A binder for this site on the regulator of nucleoside diphosphate kinase from Devosia had to reconcile two kinds of chemistry. It needed to cover a hydrophobic patch on the target's helices while satisfying the charged side chains and exposed loop backbone around it. All structures and effects on binding described here came from computational prediction rather than experiment.

Target sequence: MPTIIVGEADRHDLLVLAMGGTGHSADAADDLLYELGRAKVVDDRLLPPFVVRMGSTVLATIDENEAQVIRLTYPGEASANAVSIFSPIGTALLGLRAGQTMRWTERNGKRRTVKVHSVSDQIST

Starting minibinder, 89 residues: LREYLDVAKRPESDARGVLERLRRYLRRRRGPDGPVEALPVEIALVALPAFARLGVSREELERAARAVERGDEREIRRAVIELYERLER

Here is the predicted structure of the unmutated complex.
Amino acid sequence: MPTIIVGEADRHDLLVLAMGGTGHSADAADDLLYELGRAKVVDDRLLPPFVVRMGSTVLATIDENEAQVIRLTYPGEASANAVSIFSPIGTALLGLRAGQTMRWTERNGKRRTVKVHSVSDQIST
Amino acid sequence: LREYLDVAKRPESDARGVLERLRRYLRRRRGPDGPVEALPVEIALVALPAFARLGVSREELERAARAVERGDEREIRRAVIELYERLER
């Protein structure tokens, strides 16, 4: 599994939400907490713009589907192409860099693949 | 985001849900020297309101609150682990 990179603010907020929030399963919380526990944590000012973070708009290919635009979001956000951080795809995207592929096996044994083609951040220059 | 900070004011089932997630977290994660090292302070801070909702003693909660006021992350984690272990008995 590739090393993921997470900024300090996202790490803090996501730890708190996974543990204390409602609306997501214990399994989803466990999966996100596992990813956060293995992440390389950097100061937010040092987080490269090509790394997927909360709020990123990502061009990605999931499994053998056509490439699609995904926005990585907190739960309950009503926006086009929103994918929750607590979904399997959302958890897998966090901390990936443009050009990376993530492969994992879901709890039901289904093998999944996501490839990140590009990341559009809120502040790119 | 604020609703998860108010776990103590939420139904008892929400507080028990937090403790279940903490239990699963601690069972799956072991630091080299045990659960105190493995527990992020952010998770410990979420757990404190759940303990308050579930009726741990005022004395125990005040001890944890003093650790929070001092910003002593290791003491915060230790206090939460001790509270967790007592509540699970």

In the starting model, binder Tyr25, Ile43 and Val46 gathered around target Met19, and binder Arg21 reached into the adjoining loop. At the edges, binder Glu42 paired with target Arg11, and binder Arg24 with target Asp27 and Asp30. Each variant was made from, and compared with, the best binder so far, called the parent sequence.

The first variant changed aspartate 14 to alanine and arginine 21 to isoleucine, which was predicted to be very harmful to binding. No reliable complex emerged. Binder Asp14 had only grazed target Thr22, but Arg21, on the binder's first helix, had hydrogen-bonded to the backbone of target Ala18, Met19, Gly21 and His24. An isoleucine side chain cannot donate such bonds, making it the likelier culprit.

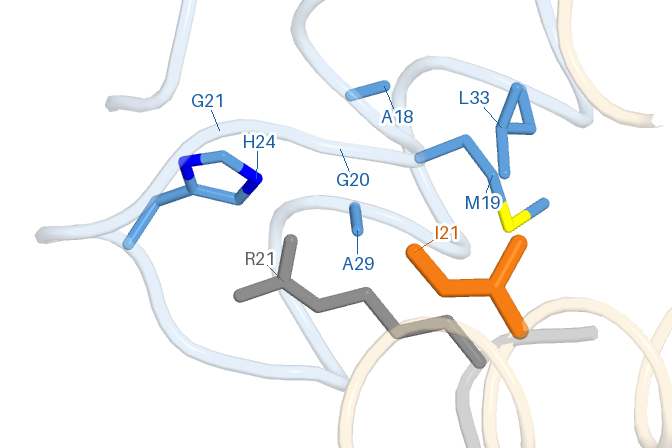
Arginine 21 to isoleucine is overlaid on the parent's pose, with the old side chain gray, the new one orange, and target residues including Ala18, Met19 and His24 blue. Here and below, any dashes link polar atoms that lie close in one sampled model; the text follows the consensus of the predictions, so the two can differ.

Mutating arginine 21 to glutamine and isoleucine 43 to leucine rendered the modelled binder far less potent, with no dependable placement. Glutamine is shorter than arginine and uncharged, while leucine would reshape the second helix's contact with target Leu15 and Met19. Either could have been responsible.

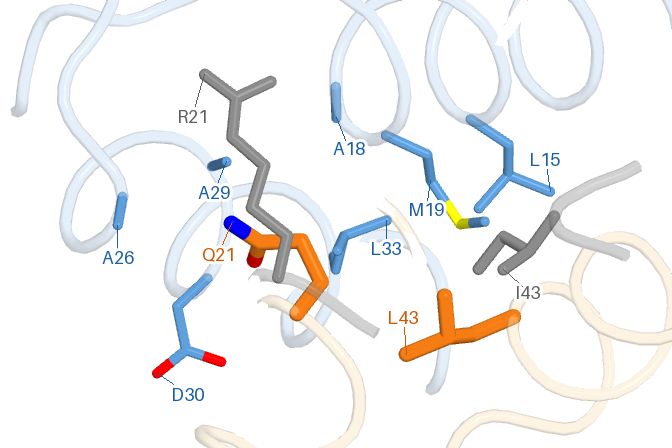
Arginine 21 to glutamine and isoleucine 43 to leucine appear with target Leu15, Met19 and Ala29.

When arginine 10 went to serine and valine 46 to glutamate, predicted affinity fell steeply, and the docking became uncertain. Binder Arg10 had reached from a loop to the backbone of target Gly20, probably too far for serine. Binder Val46 had rested on target Val16 and Met19, where burying a carboxylate would be costly.

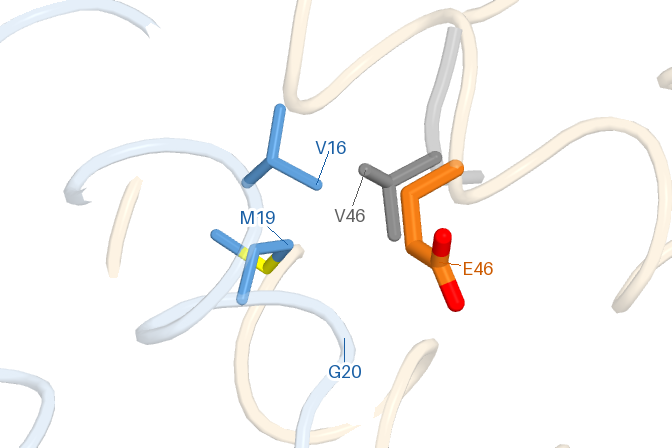
Valine 46 to glutamate is overlaid on the parent's pose beside target Val16, Met19 and Gly20.

Changing leucine 22 to arginine and arginine 28 to leucine was severely detrimental to computed binding, leaving no trustworthy pose. Binder Leu22 had brushed target Met19, and binder Arg28 had leaned on target Asp30. The exchange plausibly mismatched both, putting charge near the hydrophobic patch and hydrocarbon near the acidic edge.

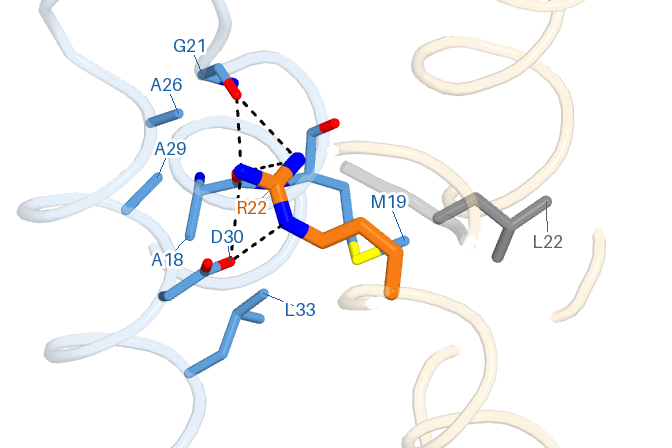
Leucine 22 to arginine is shown with target Met19, Asp30 and Leu33.

Valine 18 to isoleucine with alanine 47 to valine made the binder more potent in the prediction. Binder Val18 had scarcely reached target Met19 and Gly20, whereas Ile18 packed against both, and binder Val47 added a contact with target Met19. Slightly larger hydrophobic groups apparently filled spare room, although binder Arg24 lost its salt bridge to target Asp30. Both mutations entered the parent sequence, their separate contributions unknown.

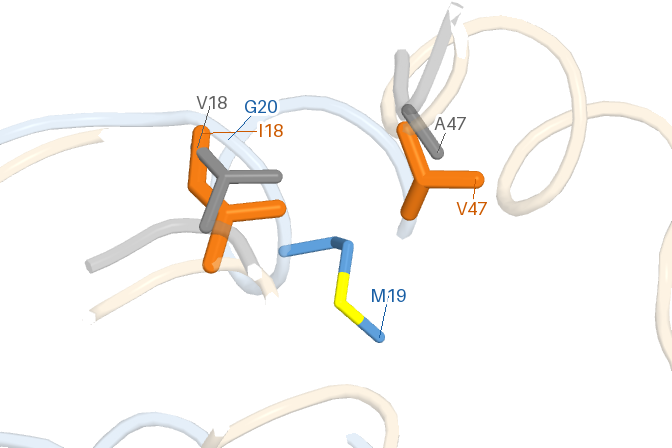
Valine 18 to isoleucine and alanine 47 to valine appear beside target Met19 and Gly20.

With leucine 22 to tyrosine and isoleucine 43 to methionine, expected affinity dropped sharply, and no convincing complex formed. Both binder positions had bordered target Met19, where a bulky ring or a longer, flexible chain may have disturbed the fit.

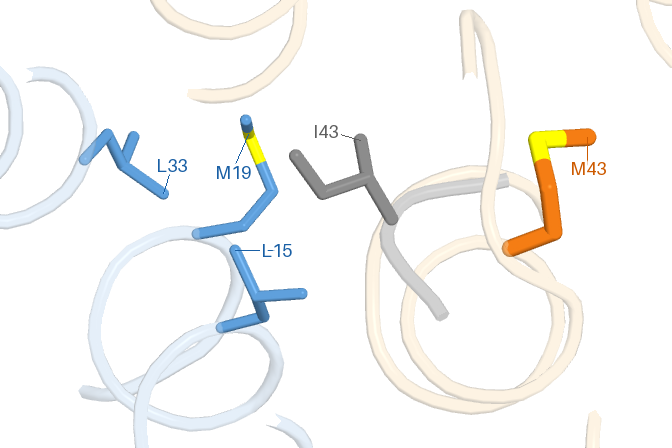
Isoleucine 43 to methionine is overlaid on the parent's pose near target Leu15, Met19 and Leu33.

Isoleucine 43 to phenylalanine, alone, was highly damaging to predicted binding. The binder could no longer be placed reliably. Since both side chains are hydrophobic, the space against target Leu15 and Met19 seemed to select for isoleucine's shape.

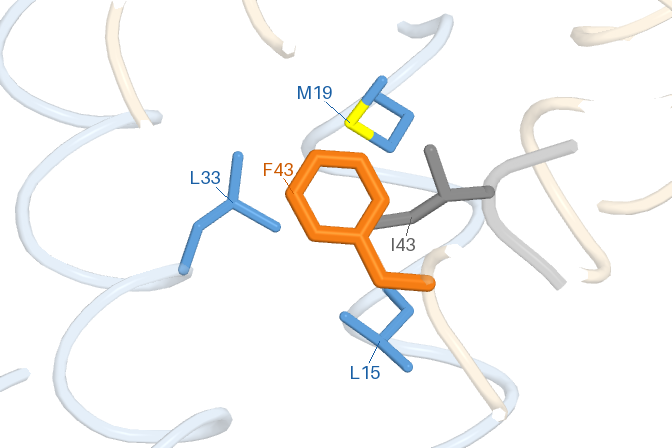
Isoleucine 43 to phenylalanine is shown with target Leu15, Met19 and Leu33.

Glutamate 42 to leucine left the modelled binder much less potent and without a settled pose. Binder Glu42 had formed a salt bridge with target Arg11 while lying against target His12 and Leu15. Leucine could offer packing but no charge, suggesting that the ion pair mattered.

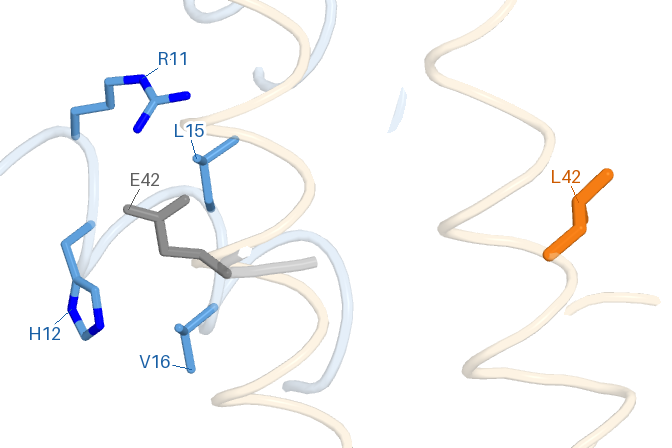
Glutamate 42 to leucine is overlaid on the parent's pose beside target Arg11, His12 and Leu15.

On mutating glutamate 42 to arginine and valine 46 to proline, computed affinity plunged, and no credible pose remained. The new arginine would face the like charge of target Arg11. Proline could also have distorted the binder's second helix where valine had met target Val16 and Met19.

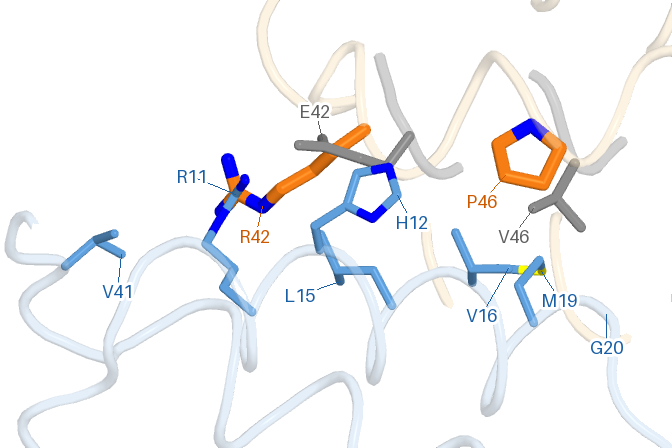
Glutamate 42 to arginine and valine 46 to proline are overlaid on the parent's pose near target Arg11, Val16 and Met19.

Tyrosine 84 to leucine was beneficial for predicted binding. Neither side chain, on the binder's fourth helix, touched the target consistently, so the effect was presumably indirect. Elsewhere, binder Arg28 gained a salt bridge to target Asp31, binder Arg24 shifted its packing from target Asp30 to Asp27, and binder Ile18 slipped off target Met19. The parent sequence took on Leu84.

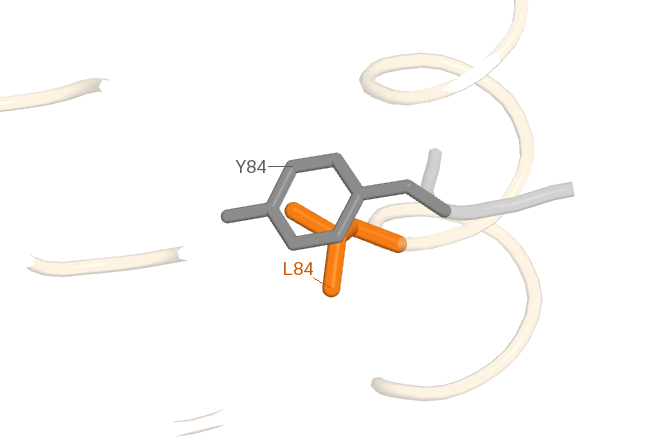
Tyrosine 84 to leucine is shown, with no target residue close enough to draw.

Arginine 2 to serine with leucine 87 to glutamate rendered the binder far less potent in the model, and its placement doubtful. Neither binder Arg2, in a loop, nor Leu87, on the fourth helix, had held a lasting target contact, so the contacts did not explain this loss.

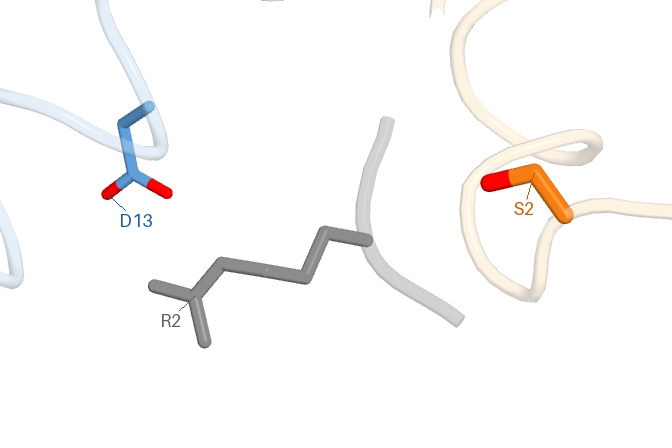
Arginine 2 to serine is overlaid on the parent's pose near target Asp13.

When arginine 21 was changed to glutamate, predicted affinity collapsed, along with any well-defined pose. This single mutation isolated the importance of binder Arg21. A carboxylate probably could not replace its hydrogen bonds to the target's backbone, because carbonyl oxygens need donors.

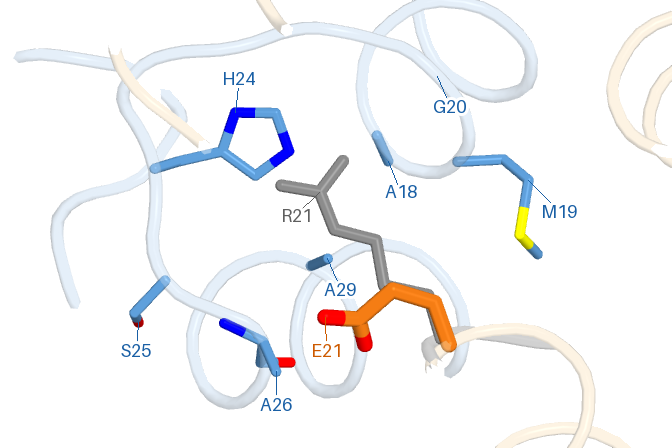
Arginine 21 to glutamate is overlaid on the parent's pose beside target Ala18, Met19 and His24.

Valine 7 to phenylalanine with glutamate 42 to aspartate was essentially inconsequential for computed binding. Binder Asp42 kept the salt bridge to target Arg11 and the parent's hydrogen bond to target His12, suggesting that charge mattered more than length. Binder Phe7 lost valine's faint contact with target Gly20, and salt bridges rearranged along the acidic edge. Neither mutation was kept.

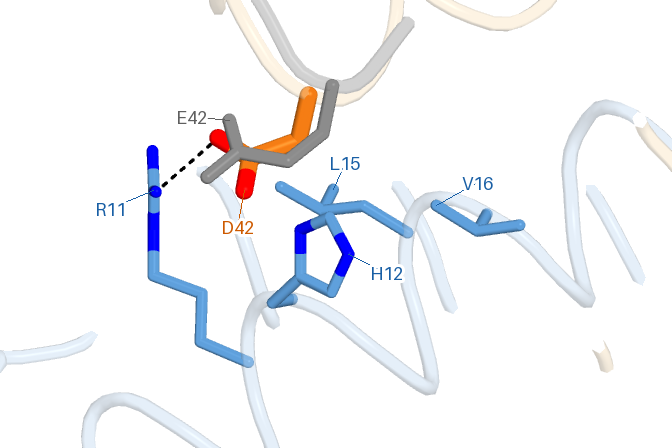
Glutamate 42 to aspartate appears with target Arg11, His12 and Leu15.

Arginine 24 to valine with alanine 52 to tyrosine made the modelled binder less potent. Binder Val24 touched target Asp30 but gave up the salt bridge to target Asp27. That loss was the likelier cause, since binder position 52 stayed clear of the interface.

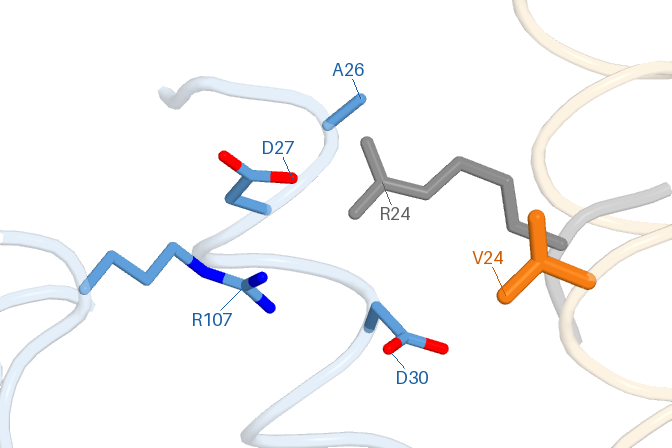
Arginine 24 to valine is shown with target Ala26, Asp27, Asp30 and Arg107.

With valine 7 to asparagine and arginine 21 to leucine, expected affinity fell. Binder Asn7 made no lasting contact, while binder Leu21 lay against target Met19, Ala29, Asp30 and Leu33. This packing may have preserved the pose, but apparently did not make up for arginine's hydrogen bonds.

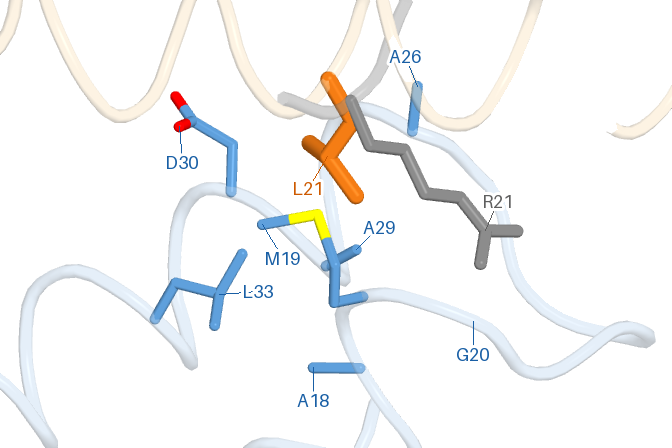
Arginine 21 to leucine appears with target Met19, Ala29, Asp30 and Leu33.

Glycine 31 to asparagine with leucine 45 to arginine was favorable for predicted binding. Neither binder position, in a loop and the second helix respectively, engaged the target steadily before or after. Binder Ile18 regained target Met19, while binder Glu42 lost its hydrogen bond to target His12 and binder Arg24 its packing on target Asp27. These shifts gave no clear explanation. Both mutations were kept.

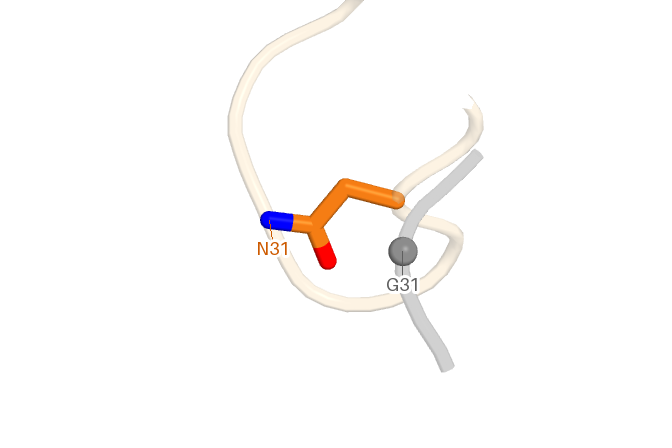
Glycine 31 to asparagine is shown, with no target residue within drawing range.

That variant was the best overall, predicted to bind far better than the starting design, and carried Ile18, Asn31, Arg45, Val47 and Leu84.

Final sequence: LREYLDVAKRPESDARGILERLRRYLRRRRNPDGPVEALPVEIARVVLPAFARLGVSREELERAARAVERGDEREIRRAVIELLERLER

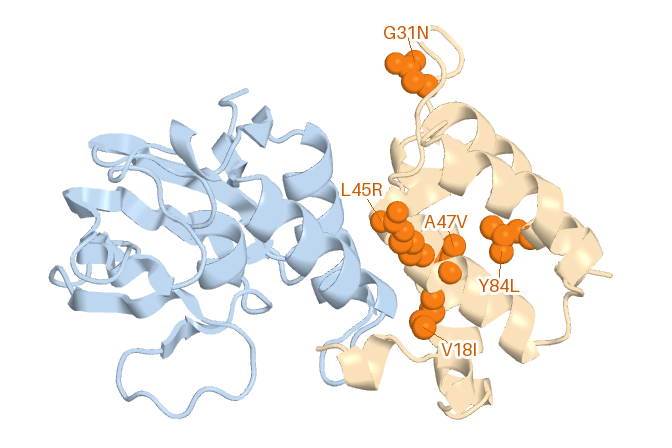
The final complex is shown with the target pale blue, the binder pale orange, and side chains differing from the start as orange spheres.

Taken together, the predictions favored a snug hydrophobic collar around target Met19, built from binder Ile18, Tyr25, Ile43, Val46 and Val47, with binder Arg21 donating hydrogen bonds to the neighboring target backbone. At the edges, they favored an acid at binder position 42 facing target Arg11, and arginines at binder positions 24 and 28 facing target Asp27, Asp30 and Asp31. They argued against replacing the binder's Arg21, putting phenylalanine at its position 43 or removing the negative charge at 42, and, less certainly because the mutations came in pairs, against charge or bulk at 22 and charge or proline at 46.